Client: My target is the acyl-CoA-binding protein from a Myxococcales bacterium.

Target sequence: MSREEFDQARSRLDASKRSVDVTTQLELYGLYKQATEGDVQGSRPGALNIKARAKWDAWATRKGMSASEAQQAYVDLANQILEG

Starting nanobody, numbered sequentially: QVQLVESGGGLVQAGDSLRLSCAASGRTSSRAYRGWFRQALGKEREFVAVINWNGNRTYYTDSVKGRFTISRDNAKNTVYLQMNSLKPEDTAVYYCARVLFVPLAGGRYDVRPRYWGQGTQVTVSS

The predicted pose of the binder on its target:
């Protein structure tokens, strides 16, 4: 798994018009953040910030994955979405 | 638009083996993860096994590790579950599924079914 594959997967998903449910969108987001920025940072947003809290939680769930592991998982999930 | 059909279920004795098959037809995918789930009477449907698109990665629930083997034949669009050393606790309706596979931290993962077959009954008597 290479950085080129990761960048291509992101571009393919961005260009795609496939309908992707909210849970899967959050998983893609969390994997992307883990891959590019490492472990989750800051405090969990307050309960009234529903979208921000969900995004923070999705990133937090991937805490401890290496950049390489997160890149591989991102590419694999992207391929499942785009090919499925 | 995808159809999944399980076969190979039946009544067997504890210690026996069975091989389940799941044929896919309709709109198929070369990158699909395929899995097996099971549902015992009065219980929630539970994950059993999953295999990635080319068969080089497999994952199992702990209670079946070493006894069950998932495999696939992509030329036939068919996934198999070889079940050895069957126990009465394995009695369930077995469902194949097309799934999303999502790795999590610490070697954990999530398997989210998208399409289901109709199921095949496996009954293991003591």

Consultant: Every structure and binding verdict here is computed rather than measured, with each verdict resting on a predicted interface.

Client: Would ordering L100Q give me a better binder than I have now?

Consultant: No, the prediction is an equivalent binder. In CDR3, Leu100 rests against the target's Gln80. Glutamine instead hydrogen-bonds to the target's Thr24 and Glu27 and leans on Leu77. The trade appears to break even, so the starting design remains the incumbent.

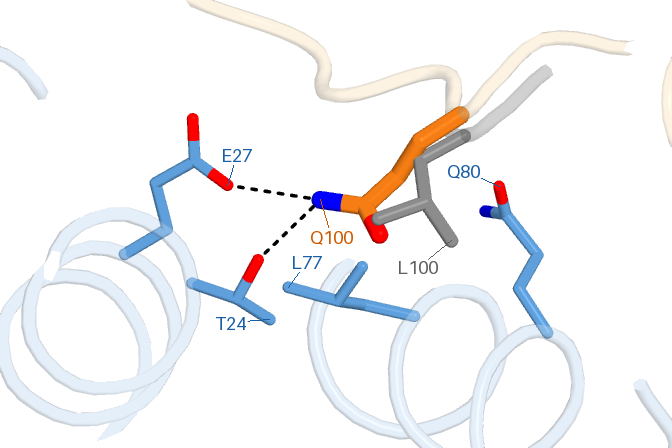
L100Q beside target Thr24, Glu27, Leu77 and Gln80, with the old side chain gray, the new one orange and target residues blue. Each close-up shows one of several predicted models, with close polar atoms joined by dashes; the text goes by what most predictions agree on, which may be fewer bonds.

Client: If we introduced L100W, should we expect the binder to improve?

Consultant: No, expect a decline. Tryptophan keeps the contact with target Gln80, hydrogen-bonds to its backbone and reaches Thr24 and Ile81. Despite further gains elsewhere, the binder's Arg98 and Pro103 lose their contacts with the target's Gly84 and Ala73. The bulky ring may make room at its neighbors' expense.

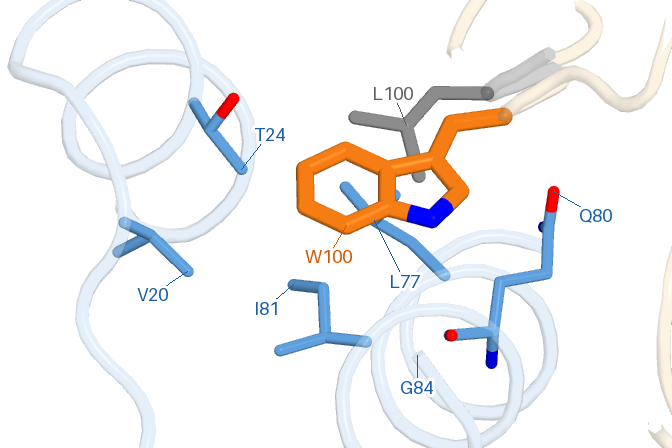
L100W among target Thr24, Leu77, Gln80 and Ile81.

Client: Predict the direction in which R31I with F101L shifts affinity.

Consultant: Downward; affinity likely drops. Arg31, in CDR1, lies against the target's Asn79 and Glu83, while Phe101, in CDR3, makes a backbone hydrogen bond to target Gln80. This candidate cannot be placed reliably, so its contacts are unknown. Losing a positive charge beside Glu83 might matter, but either mutation could be responsible.

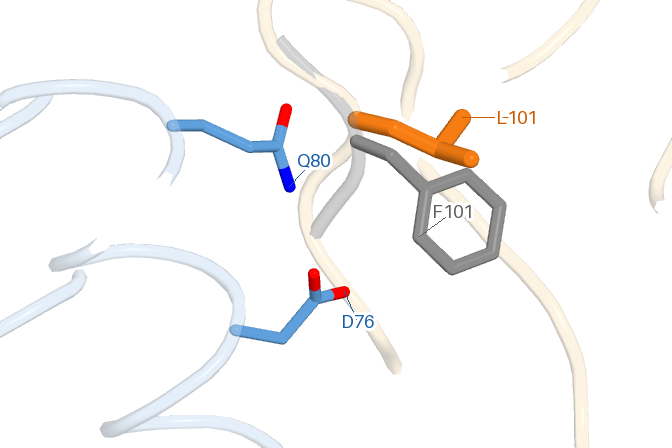
F101L near target Asp76 and Gln80.

Client: Would R27N with L100G be a better binder to order?

Consultant: No, it is predicted to be far worse. Arg27, in CDR1, only grazes the target's Gly84, and Leu100 meets target Gln80. No dependable binding arrangement emerges. Glycine removes the side chain and could loosen CDR3, though its effect isn't isolated.

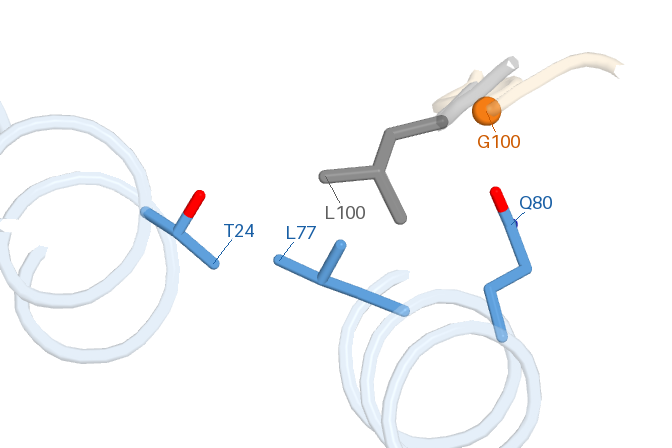
L100G near target Thr24, Leu77 and Gln80.

Client: Should we expect improvement from S29L plus A105K?

Consultant: No, expect a decline. Ser29, in CDR1, hydrogen-bonds to the backbone of target Glu83, which a leucine side chain cannot do. Ala105, in CDR3, brushes the target's Thr61, Arg62, Lys63 and Met65, where lysine might meet repulsion. These are guesses, since the modelled placement is uncertain.

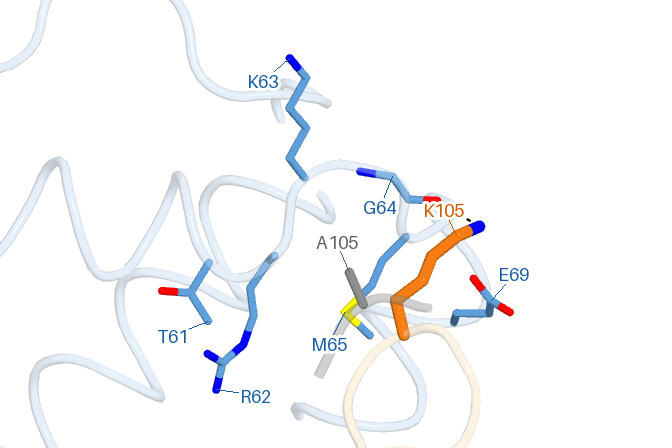
A105K beside target Thr61 through Met65 and Glu69.

Client: Which way does R31N with V102R shift affinity?

Consultant: Sharply downward, by prediction. Arg31's contacts with target Asn79 and Glu83 are again at stake, along with those of CDR3's Val102 with target Glu27 and Leu77. Arginine could in principle pair with Glu27, but may be too long and polar for valine's spot. With no trustworthy complex, neither mutation can be singled out.

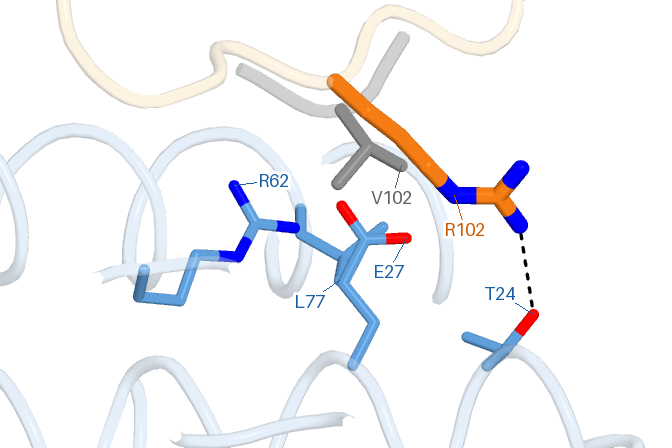
V102R among target Thr24, Glu27, Arg62 and Leu77.

Client: Would ordering F101K with L104F get me a better binder?

Consultant: No, a worse one is predicted. Lys101 keeps the backbone hydrogen bond to target Gln80. Phe104 presses against the target's Thr61 and Arg62, which leucine only skims, and the binder's Pro103 gains a backbone hydrogen bond to Arg62. However, Val102 loses target Leu77 and Arg112 loses target Thr23, suggesting that CDR3 gains at one edge while slipping elsewhere.

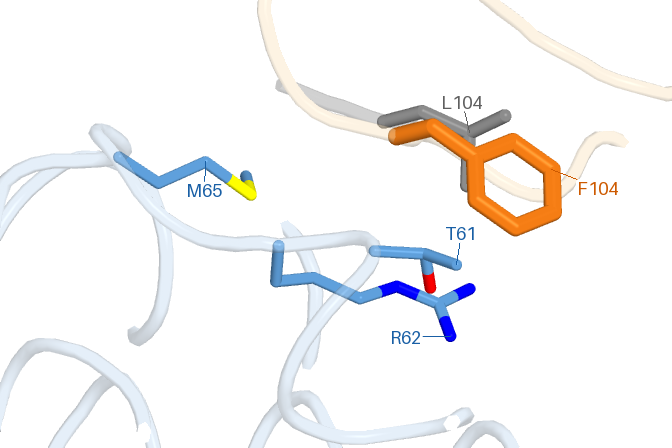
L104F beside target Thr61, Arg62 and Met65.

Client: If we introduced F101Y and A105T, should the binder improve?

Consultant: No, expect a decline. Both add a hydroxyl, one where the binder's backbone bonds to target Gln80, the other near the target's Thr61 to Met65. The candidate has no convincing placement, so contacts cannot explain the result.

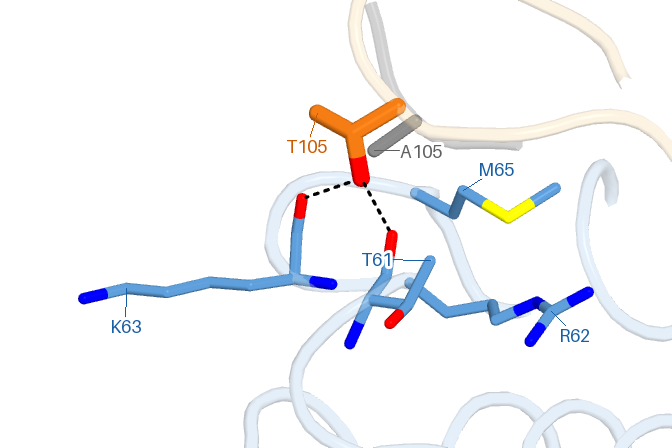
A105T near target Thr61, Arg62, Lys63 and Met65.

Client: Predict the affinity shift for R31L with R114T.

Consultant: Downward; affinity likely drops a long way, and the binding geometry is unresolved. Arg114, in CDR3, has no consistent target contact, so suspicion falls on losing Arg31 beside target Asn79 and Glu83. An indirect effect from Thr114 remains possible.

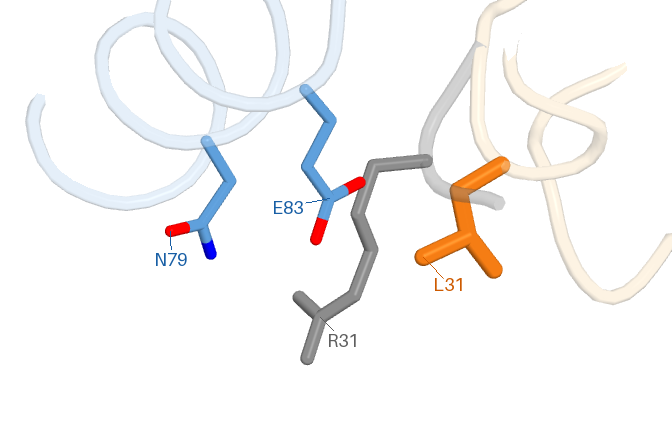
R31L beside target Asn79 and Glu83.

Client: Would ordering Y33F with R112K give me something better?

Consultant: No, the prediction is a worse binder. Tyr33, in CDR1, lies against target Asp76 and Gln80 and hydrogen-bonds to Asp76; phenylalanine lacks the hydroxyl for that. Arg112, in CDR3, forms salt bridges with target Asp21 and Glu27, hydrogen-bonds to Thr24 and touches Thr23. Lysine keeps the charge with less reach. The new contacts can't be established, leaving the cause open.

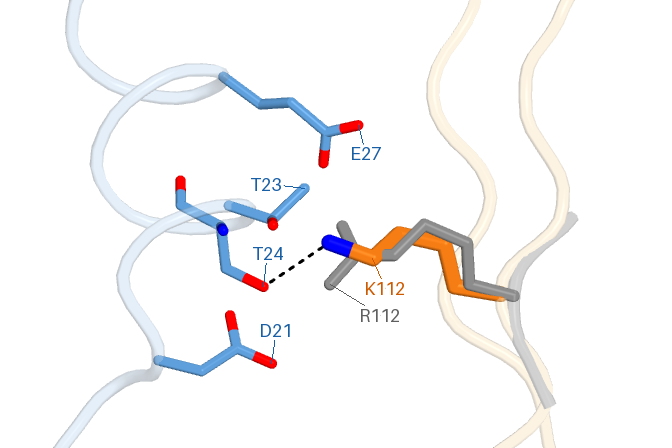
R112K near target Asp21, Thr23, Thr24 and Glu27.

Client: Should we expect R31P to improve the binder?

Consultant: No, expect a steep decline, with no reliable placement. This single mutation shows that position 31 matters. Proline removes the long, positive side chain beside target Asn79 and Glu83, and may also distort CDR1.

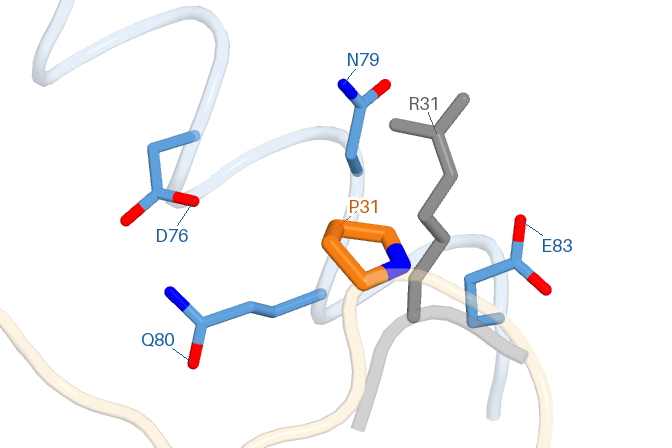
R31P near target Asp76, Asn79, Gln80 and Glu83.

Client: In which direction does D110H move affinity?

Consultant: Upward; affinity likely rises. Asp110, in CDR3, holds a negative charge close to the target's Glu27. Histidine makes only light contact with Glu27, Thr61 and Arg62, so relief of repulsion is the likely benefit. This candidate becomes the incumbent.

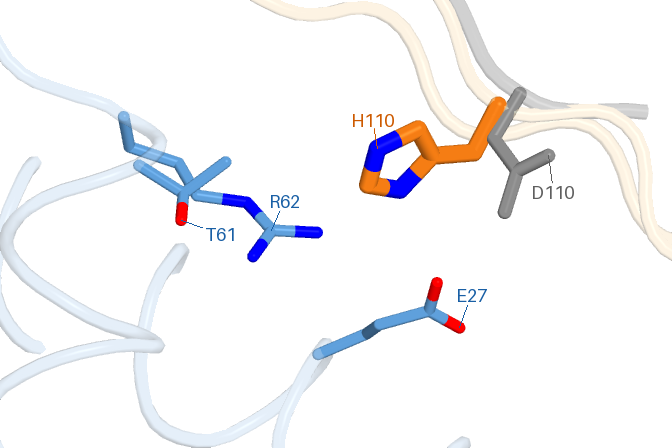
D110H beside target Glu27, Thr61 and Arg62.

Client: Would adding L100N and R112S give me a better binder?

Consultant: No, a far worse one is predicted. Asn100 swaps target Gln80 for a hydrogen bond to Thr24 and contact with Leu77. Ser112 hydrogen-bonds to target Glu27, but both salt bridges disappear. The binder's Tyr33 also lets go of target Asp76, and Val102 trades target Glu27 for Leu31. Since glutamine at 100 makes similar contacts harmlessly, the lost charge is the likelier cause.

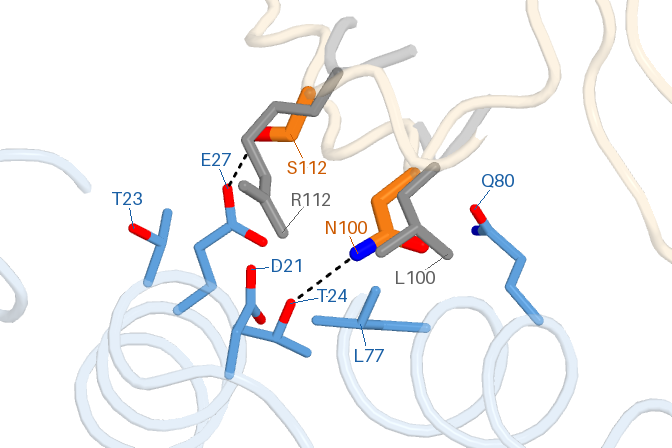
L100N and R112S among target Asp21, Thr23, Thr24, Glu27, Leu77 and Gln80.

Client: If we introduced A105L with R112K, should we expect improvement?

Consultant: Yes, improvement is expected, and both carry forward. In the incumbent, Ala105 sits against the target's Gly64 and Met65; leucine offers them more nonpolar surface. Lys112 loses the salt bridge to target Asp21 but keeps the one to Glu27, hydrogen-bonds to Thr23 and touches Thr24. His110 settles against Glu27, while Pro103 and Leu104 lose target Ala73 and Arg62. Neither mutation earns sole credit, but lysine is tolerated here, which casts suspicion on Y33F in the earlier pair.

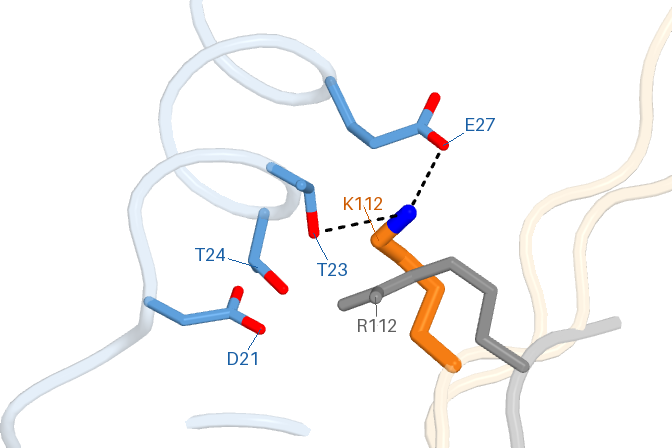
R112K among target Asp21, Thr23, Thr24 and Glu27.

Client: Predict how S29R with A32L shifts affinity.

Consultant: Upward; affinity likely rises, making this the incumbent. Position 29 now only skims target Glu83, whether serine or arginine. Ala32, in CDR1, has no lasting contact, whereas leucine nestles against the target's Gln80 and Gly84. Arg31 also gains a backbone-to-backbone hydrogen bond with Glu83. The contacts point toward Leu32, though added positive charge may help too.

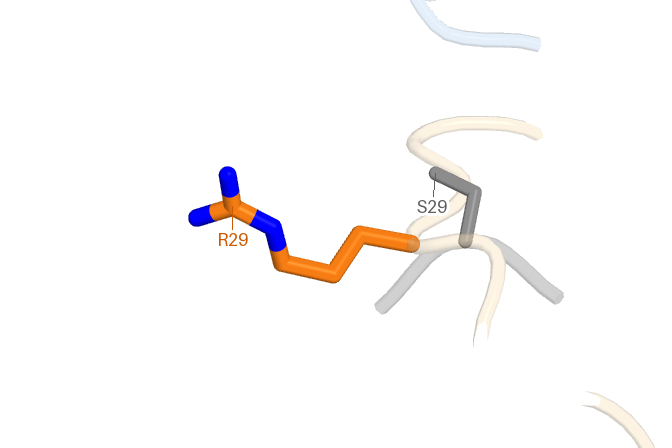
S29R, with the old binder laid onto the new pose and no target residue close enough to draw.

Client: Would ordering R29E with R31Y give me a better binder?

Consultant: No, the prediction is far worse. Glu29 brushes target Glu83 as arginine does, but with a like charge. Tyr31 keeps contact with target Asn79 and a backbone hydrogen bond to Glu83, yet loses the incumbent's salt bridge to it. Leu32 also loses target Gly84, and Tyr33 its close fit against Asp76. Removing two positive charges and adding a negative one probably suits this acidic stretch poorly.

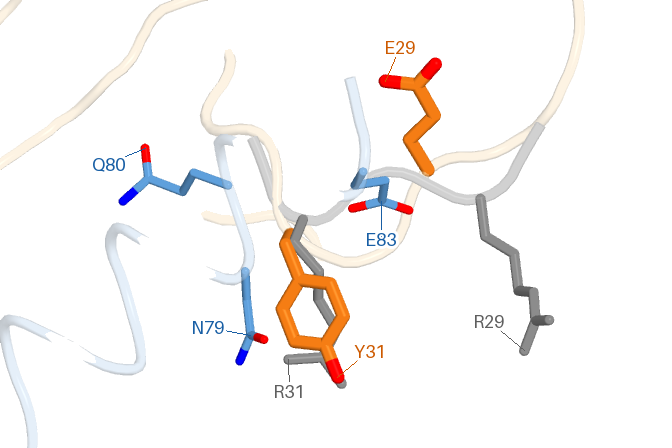
R31Y and R29E near target Asn79, Gln80 and Glu83.

Client: Which design is best overall?

Consultant: The incumbent, carrying S29R, A32L, A105L, D110H and R112K. It is predicted to bind far better than the start, with a confidently modelled interface.

Final sequence: QVQLVESGGGLVQAGDSLRLSCAASGRTRSRLYRGWFRQALGKEREFVAVINWNGNRTYYTDSVKGRFTISRDNAKNTVYLQMNSLKPEDTAVYYCARVLFVPLLGGRYHVKPRYWGQGTQVTVSS

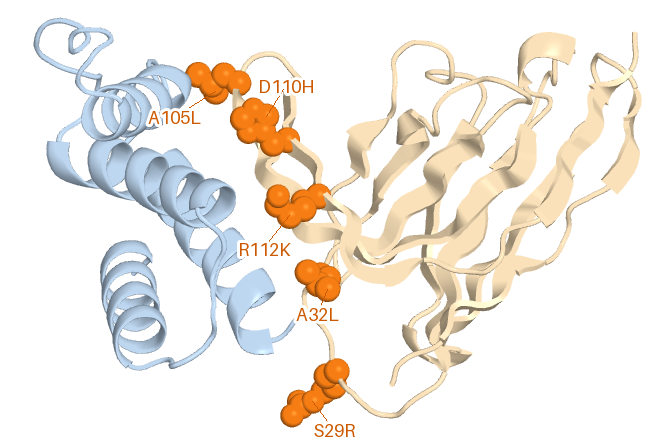
The final complex, with the target pale blue, the binder pale orange and side chains that differ from the start as orange spheres.

Client: What does this target want from a binder?

Consultant: The predictions favor positive charge facing two acidic areas, with nonpolar contacts alongside. In CDR1, they favor Arg31 pairing with target Glu83, Leu32 against Gln80 and Gly84, and Tyr33 hydrogen-bonding to Asp76.

In CDR3, they favor a positive side chain at 112 and histidine over aspartate at 110. In the final model, Lys112 pairs with target Asp21 and His110 hydrogen-bonds to Glu27. Leu100 and Val102 cover target Leu77, Phe101's backbone bonds to Gln80, and Leu104 and Leu105 meet Thr61, Gly64 and Met65.

They argue against negative charge near the target's Glu27 or Glu83, tryptophan at binder position 100, where leucine or glutamine suffices, and replacing Arg31. Every candidate that changes Arg31 or Phe101 fares worse, though most carry a second mutation that could share the blame.